Minibinder replacements against a SAM-dependent methyltransferase

The target was a SAM-dependent methyltransferase from Lactobacillaceae.

Target sequence: MTYIENLRDDTKALPHGEVFDARINFMEHACQALEAGDVPKYHFPQFQLNEKEISYYMEHNISLDEIAFQSMSADLNTFDHDLGEFRTYLQTRFGYWATITKDFMKVWSDELGDAKYLEIMAGNGYISKELQSLGKQSICTDDKSWSKQSKTGHEPLVETESLDALAAIDKYQADVDYVVLAWSPDRDDIDYEVLKRIRKYGLMLICIGEKYGATNSKEFWDNAEYVDSAAIDKLNQIYSRYDLVHDAVYLIK

Starting binder sequence: SRALLRRVRRVTARVKAAIPRSSGPQRKYFEAMATYLEDVAAGGVDADQIVRKLLTALESEIAEANR

Backbone model:
Amino acid sequence: MTYIENLRDDTKALPHGEVFDARINFMEHACQALEAGDVPKYHFPQFQLNEKEISYYMEHNISLDEIAFQSMSADLNTFDHDLGEFRTYLQTRFGYWATITKDFMKVWSDELGDAKYLEIMAGNGYISKELQSLGKQSICTDDKSWSKQSKTGHEPLVETESLDALAAIDKYQADVDYVVLAWSPDRDDIDYEVLKRIRKYGLMLICIGEKYGATNSKEFWDNAEYVDSAAIDKLNQIYSRYDLVHDAVYLIK
Amino acid sequence: SRALLRRVRRVTARVKAAIPRSSGPQRKYFEAMATYLEDVAAGGVDADQIVRKLLTALESEIAEANR
Repeated sequence: MTYIENLRDDTKALPHGEVFDARINFMEHACQALEAGDVPKYHFPQFQLNEKEISYYMEHNISLDEIAFQSMSADLNTFDHDLGEFRTYLQTRFGYWATITKDFMKVWSDELGDAKYLEIMAGNGYISKELQSLGKQSICTDDKSWSKQSKTGHEPLVETESLDALAAIDKYQADVDYVVLAWSPDRDDIDYEVLKRIRKYGLMLICIGEKYGATNSKEFWDNAEYVDSAAIDKLNQIYSRYDLVHDAVYLIK
Repeated sequence: SRALLRRVRRVTARVKAAIPRSSGPQRKYFEAMATYLEDVAAGGVDADQIVRKLLTALESEIAEANR
């Protein structure tokens, strides 16, 4: 049974569960794009249930007897929990870490213009693939050692040069305006070494991650120097917030 | 957890206090929610995620009712 099929089964257990069909259809269309080797068109809305939805749903089931109401409440909790597992599903199934969508990348392309990019630790290369499809210069690199133990980096969507992050920066520093680092691991200081290396060359880093959260080392966050940017503000206005992870786009020097 | 149980009890008391001043569908809803939250406090429901969201919604409804 697929993840999407499981969500549909969850709602079949719910009185009036069809009210959730549009949400599941959105998630299914996102998955279909990823299965086809593409990214979803639209940024993700909040998928987990909010308090207004819960209150409204509870009110509409007020006539259930006590046992049925408690059973419905438990089933609703299961559905909401399973909605919260979507991130893990996308990561394990598709190597899809940052929420890269067509509309988000259109804003990126429009706001940053003809900039040239080096993407490091790119995994499957979703960012570089979208930048290249929009006519931008993006050099995609990954050391591919991570891919031996996961699906990340095993199915690259774009030509990806096998280089570790520091070697990639040394090789291409004169050819690019930005280094791009999305969802760097929180248990490795390579991101802090990257930060020091971009400073050596006077480069700017576009980082997608969660401050002191799911991504990047503590040392990286402790030493980041954030640059105010109207372009980055617009990217964050459209960047997806669909669960409890609060990753965002940062410009760092 | 202890923090959630304390919050359930506090919000239940506030819902009950709002019932005499409520009417129509809101009164019926508050009465049903007071009963449900008493069952949660007694350990009848393992639905922590939904309960937390419901408590937030009820706090908003109580504040709206008091305006």

Every structure and outcome below is a computed prediction, unconfirmed by experiment.

1. Y36→S/D48→N was made on the starting binder, the first parent. Y36, in helix 2, had packed against target F69 and hydrogen-bonded to target S73; D48, in helix 3, had grazed target N77. The predicted verdict was reduced binding, and the parent stayed. S36 still touched target F69 but lost S73, suggesting that serine was too short to stand in for tyrosine, although N48, now against target N77, may have contributed.

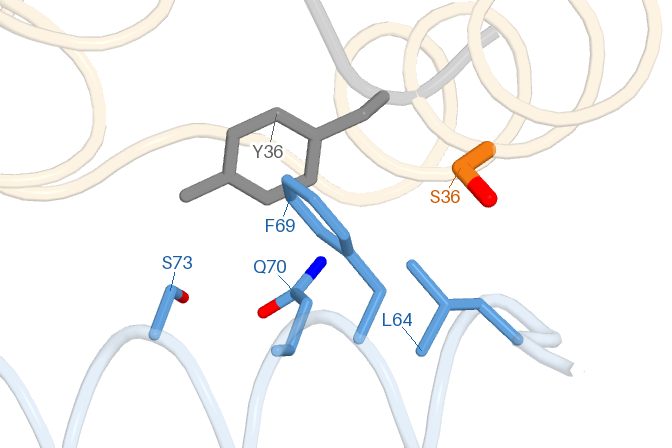
Binder Y36→S near target F69, Q70 and S73, with the old side chain gray, the new one orange and target residues blue. In every panel, a dashed line is a polar contact in that particular model; the text goes by what most predictions agree on, which may be fewer bonds.

2. K28→R/K53→E changed two lysines. K28, in helix 2, had rested on target I62. K53, in helix 3, had lain along target E51 and I54, hydrogen-bonding to the target's L49 backbone and forming a salt bridge with its D80. Predicted binding verdict: greatly worsened. No reliable pose emerged, plausibly because glutamate put a negative charge between two target acids.

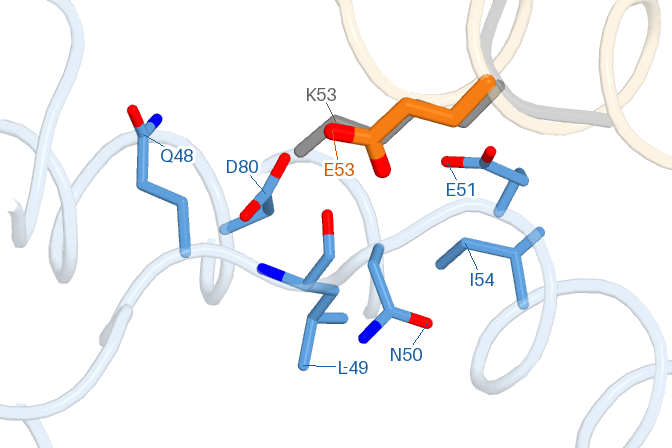
Binder K53→E, overlaid on the parent's pose, near target L49, E51 and D80.

3. I50→Y/L54→V altered helix 3, where I50 had nestled among target I54, L76 and N77, and L54 had met target M58. Carrying both, the binder was predicted to be far weaker than the parent. It could not be placed with confidence; tyrosine may have been too bulky for that hollow.

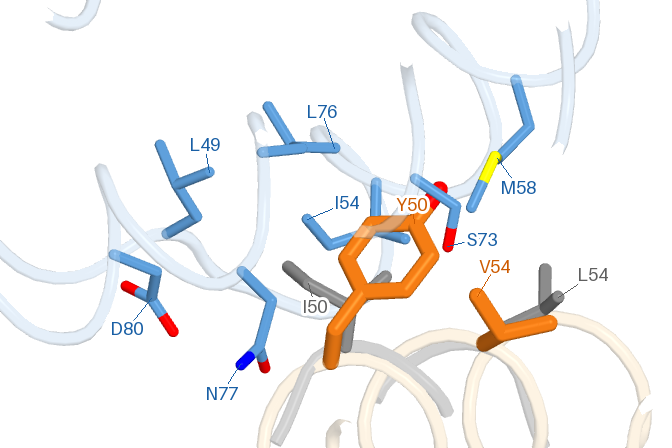
Binder I50→Y/L54→V, overlaid on the parent's pose, near target I54, M58, L76 and N77.

4. Y36→T/G44→N/T56→N replaced the tyrosine on target F69 and S73, a loop glycine skimming target Q70, and a helix 3 threonine against target E51. In the prediction, the set appeared to compromise binding severely. The pose was uncertain. Losing the aromatic ring was again a plausible cause, though not separable from the other replacements.

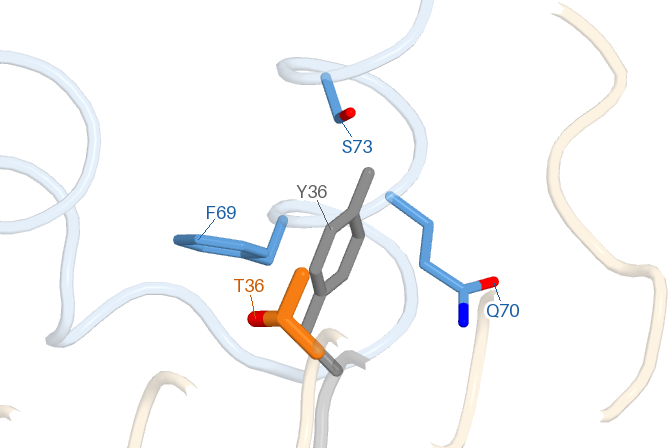
Binder Y36→T, overlaid on the parent's pose, near target F69, Q70 and S73.

5. Y29→N/Q49→K spanned helices 2 and 3. Y29 had hydrogen-bonded to target S55 and covered target M58, E59 and I62; Q49 had hydrogen-bonded to target N77 and D80. The computed verdict was sharply reduced binding. No dependable pose remained. Asparagine probably could not cover the ring's patch, and lysine may have fitted the glutamine's hydrogen bonds poorly.

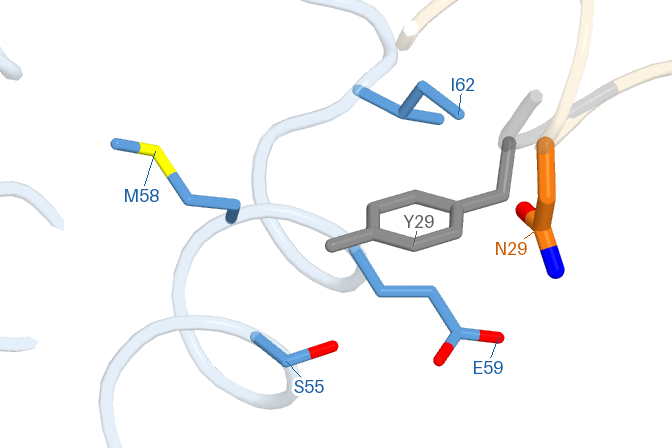
Binder Y29→N, overlaid on the parent's pose, near target S55, M58, E59 and I62.

6. A47→G/D48→L/K53→H changed two residues beside target N77 and the lysine paired with target D80. Expected binding with these replacements: much worse. The complex was not confidently modelled. Histidine, shorter and mostly neutral, was unlikely to preserve the salt bridge, and glycine may have loosened the loop.

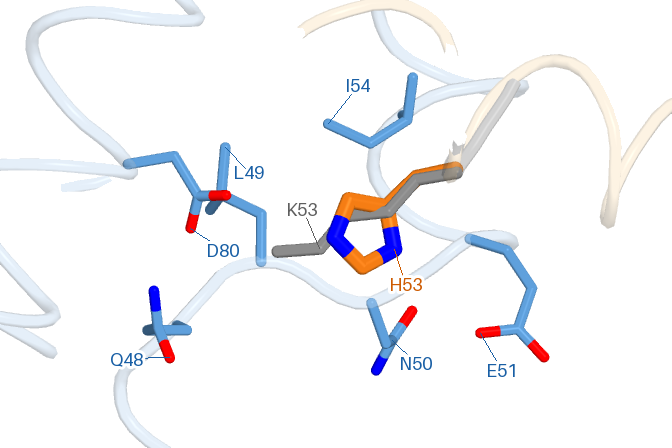
Binder K53→H, overlaid on the parent's pose, near target L49, E51 and D80.

7. P25→T/A65→L changed positions in helices 2 and 3 that had made no consistent target contact. With this pair, the binder was predicted to be stronger, and it became the parent. T25 brushed target E59, L65 still lacked a steady partner, and binder T35 gained packing against target E66. Removing proline may have relaxed helix 2, but these small contact changes did not clearly explain the gain.

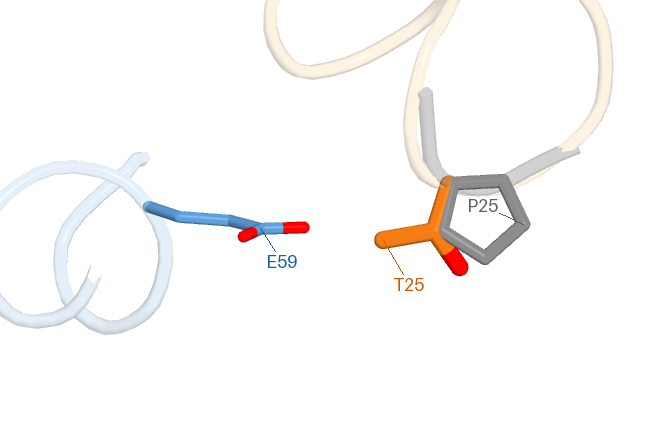
Binder P25→T near target E59.

8. T25→S/I50→V shortened two side chains. T25 had grazed target E59, and I50 had packed against target I54, L76, N77 and D80. As modelled, the pair appeared to compromise binding heavily, and it was dropped. S25 still grazed target E59, but V50 no longer reached target D80, and binder Q49 lost a hydrogen bond there. This suggested that isoleucine's extra carbon mattered, though it was not tested alone.

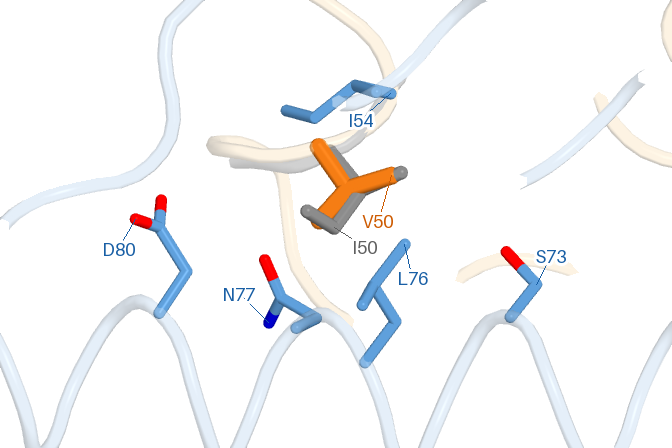
Binder I50→V near target I54, L76, N77 and D80.

9. D39→F/I50→R replaced the same isoleucine and a helix 2 aspartate that had hydrogen-bonded to target Q70 while close to the like charge of target E66. The predicted verdict was greatly reduced binding. No trustworthy pose was found; a long, charged arginine probably did not suit the partly hydrophobic hollow.

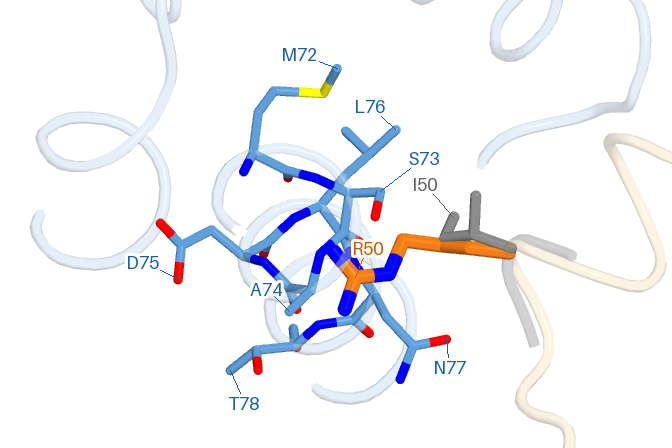
Binder I50→R, overlaid on the parent's pose, near target S73, L76 and N77.

10. D39→G/G44→K/E61→Q changed that aspartate, the loop glycine near target Q70, and a helix 3 glutamate hydrogen-bonded to target S55. Computed binding verdict: improved, making this variant the parent. G39 and K44 only brushed target Q70, Q61 kept the hydrogen bond, and binder Y36 gained packing on target Q70. Removing two acids and adding a base likely suited this acidic surface, though no single replacement could be credited.

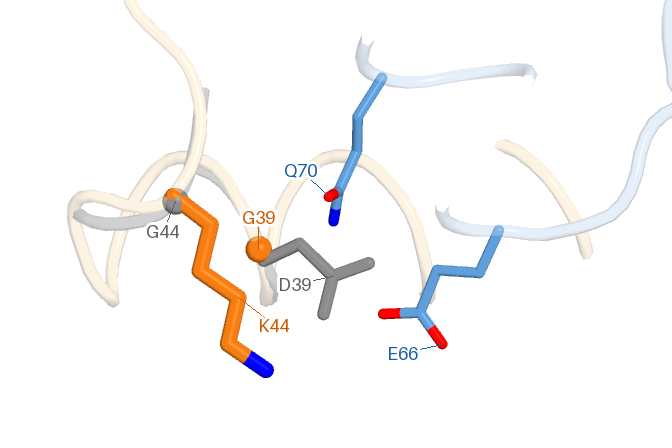
Binder D39→G/G44→K near target E66 and Q70.

11. Q49→D/K53→A/L54→M replaced both polar partners of target D80 and a leucine now only lightly touching target I54 and M58. Carrying these, the binder was expected to be much weaker than the parent. It adopted a different pose, with D49 at target H43 and P45, A53 near target F26, and M54 on target A22. An added acid and a lost base probably disfavored the original site.

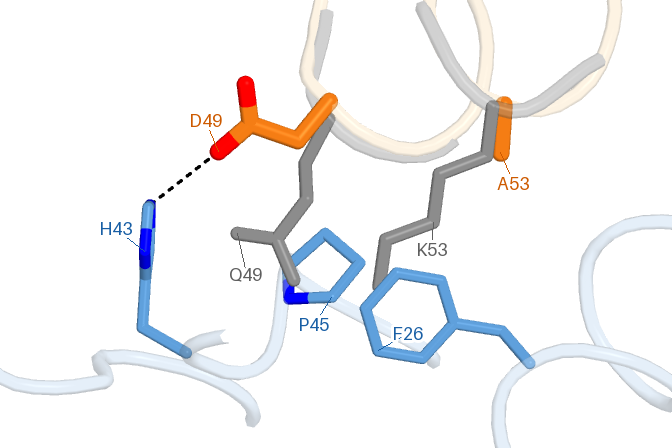
Binder Q49→D/K53→A near target F26, H43 and P45, with the parent overlaid on the variant's pose.

12. T25→Y/M33→I altered helix 2, where T25 had skimmed target E59 and M33 had leaned on target F69. By prediction, the pair appeared roughly neutral, and the parent stayed. Y25 hydrogen-bonded to the target's E59 backbone and packed against its I62, while I33 kept target F69. Binder Y29 traded target M58 for I62. The added contacts brought no evident net benefit.

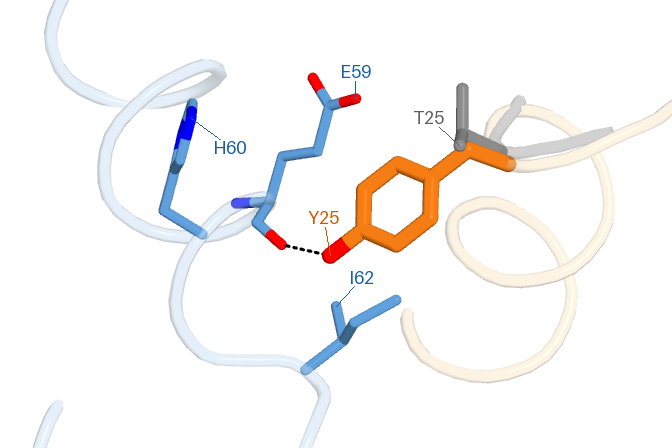
Binder T25→Y near target E59, H60 and I62.

13. A47→T/Q49→M/K53→Q changed the loop alanine against target N77 and the two side chains bonded to target D80. The modelled verdict was far weaker binding. Placement was unreliable, perhaps because methionine could not donate glutamine's side-chain hydrogen bonds and glutamine lacked lysine's charge.

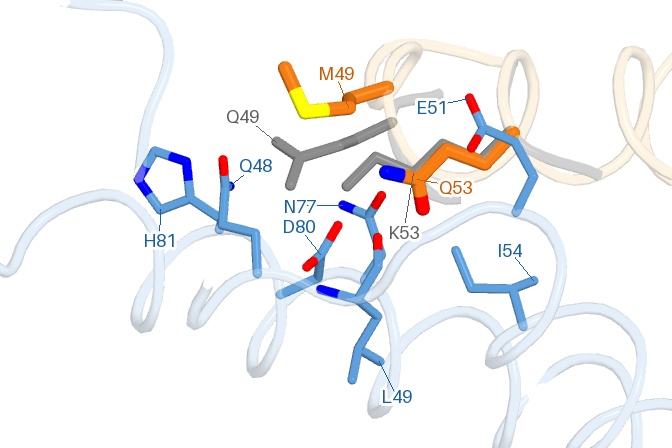
Binder Q49→M/K53→Q, overlaid on the parent's pose, near target L49, N77 and D80.

14. Q49→S/I50→M/L54→P replaced two residues that had gripped target N77 and D80, plus the leucine near target I54 and M58. Predicted binding for this variant: severely worsened. No convincing pose resulted. Proline may have disrupted helix 3, and serine was probably too short for glutamine's hydrogen bonds.

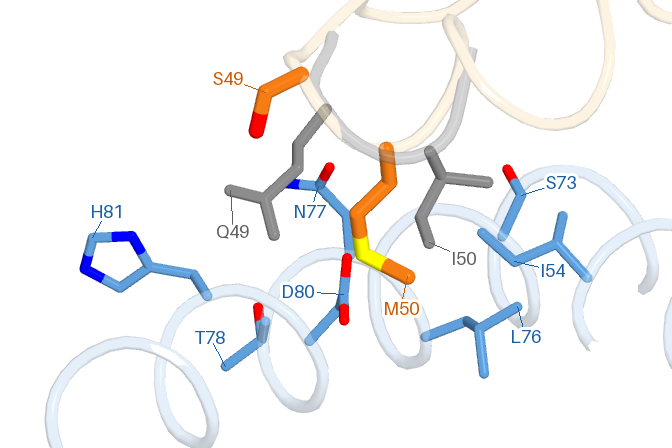
Binder Q49→S/I50→M, overlaid on the parent's pose, near target I54, L76, N77 and D80.

15. K44→N/K53→F replaced the lysine grazing target Q70 and the one bridging target D80 and the target's L49 backbone. With both, the binder was computed to be far weaker than the parent. F53 still packed against target E51 and I54 but made neither polar link, and binder Y29 lost its hydrogen bond to target S55. Packing alone seemed insufficient at position 53, although losing the charge at 44 may also have counted.

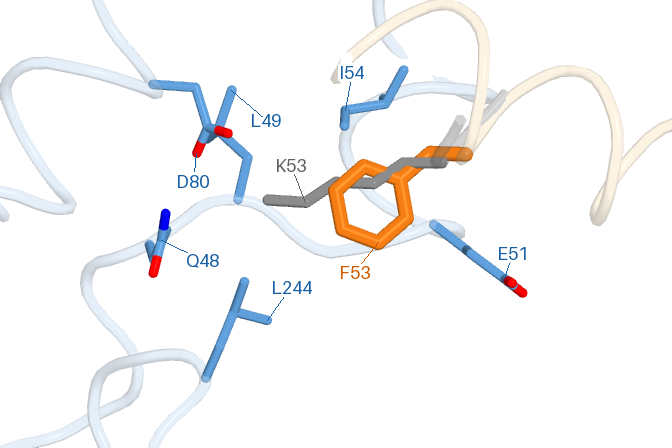
Binder K53→F near target L49, E51, I54 and D80.

The best design was variant 10, carrying P25→T/D39→G/G44→K/E61→Q/A65→L, and it was predicted to bind far better than the start.

Final binder sequence: SRALLRRVRRVTARVKAAIPRSSGTQRKYFEAMATYLEGVAAGKVDADQIVRKLLTALESQIAELNR

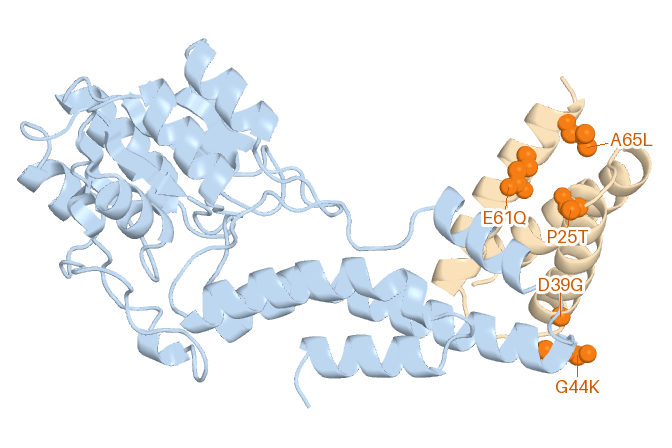
The final complex, with the target pale blue, the binder pale orange and side chains that differ from the start as orange spheres.

For this target, the predictions favored a binder whose helix 3 offered a hydrogen-bonding glutamine at 49 for target D80, an isoleucine at 50 among target I54, L76 and N77, and a lysine at 53 linking target D80 to the target's L49 backbone. On helix 2 they favored tyrosines at 29 and 36, each combining packing with a hydrogen bond to a target serine. Binder positions 25 and 33 tolerated change, and the gains came from peripheral replacements, including a set that reduced negative charge. These preferences were inferred from grouped replacements, but they argued against acids facing target D80, an uncharged residue at 53, smaller or bulkier residues at 50, short substitutes for the tyrosines, and proline within helix 3.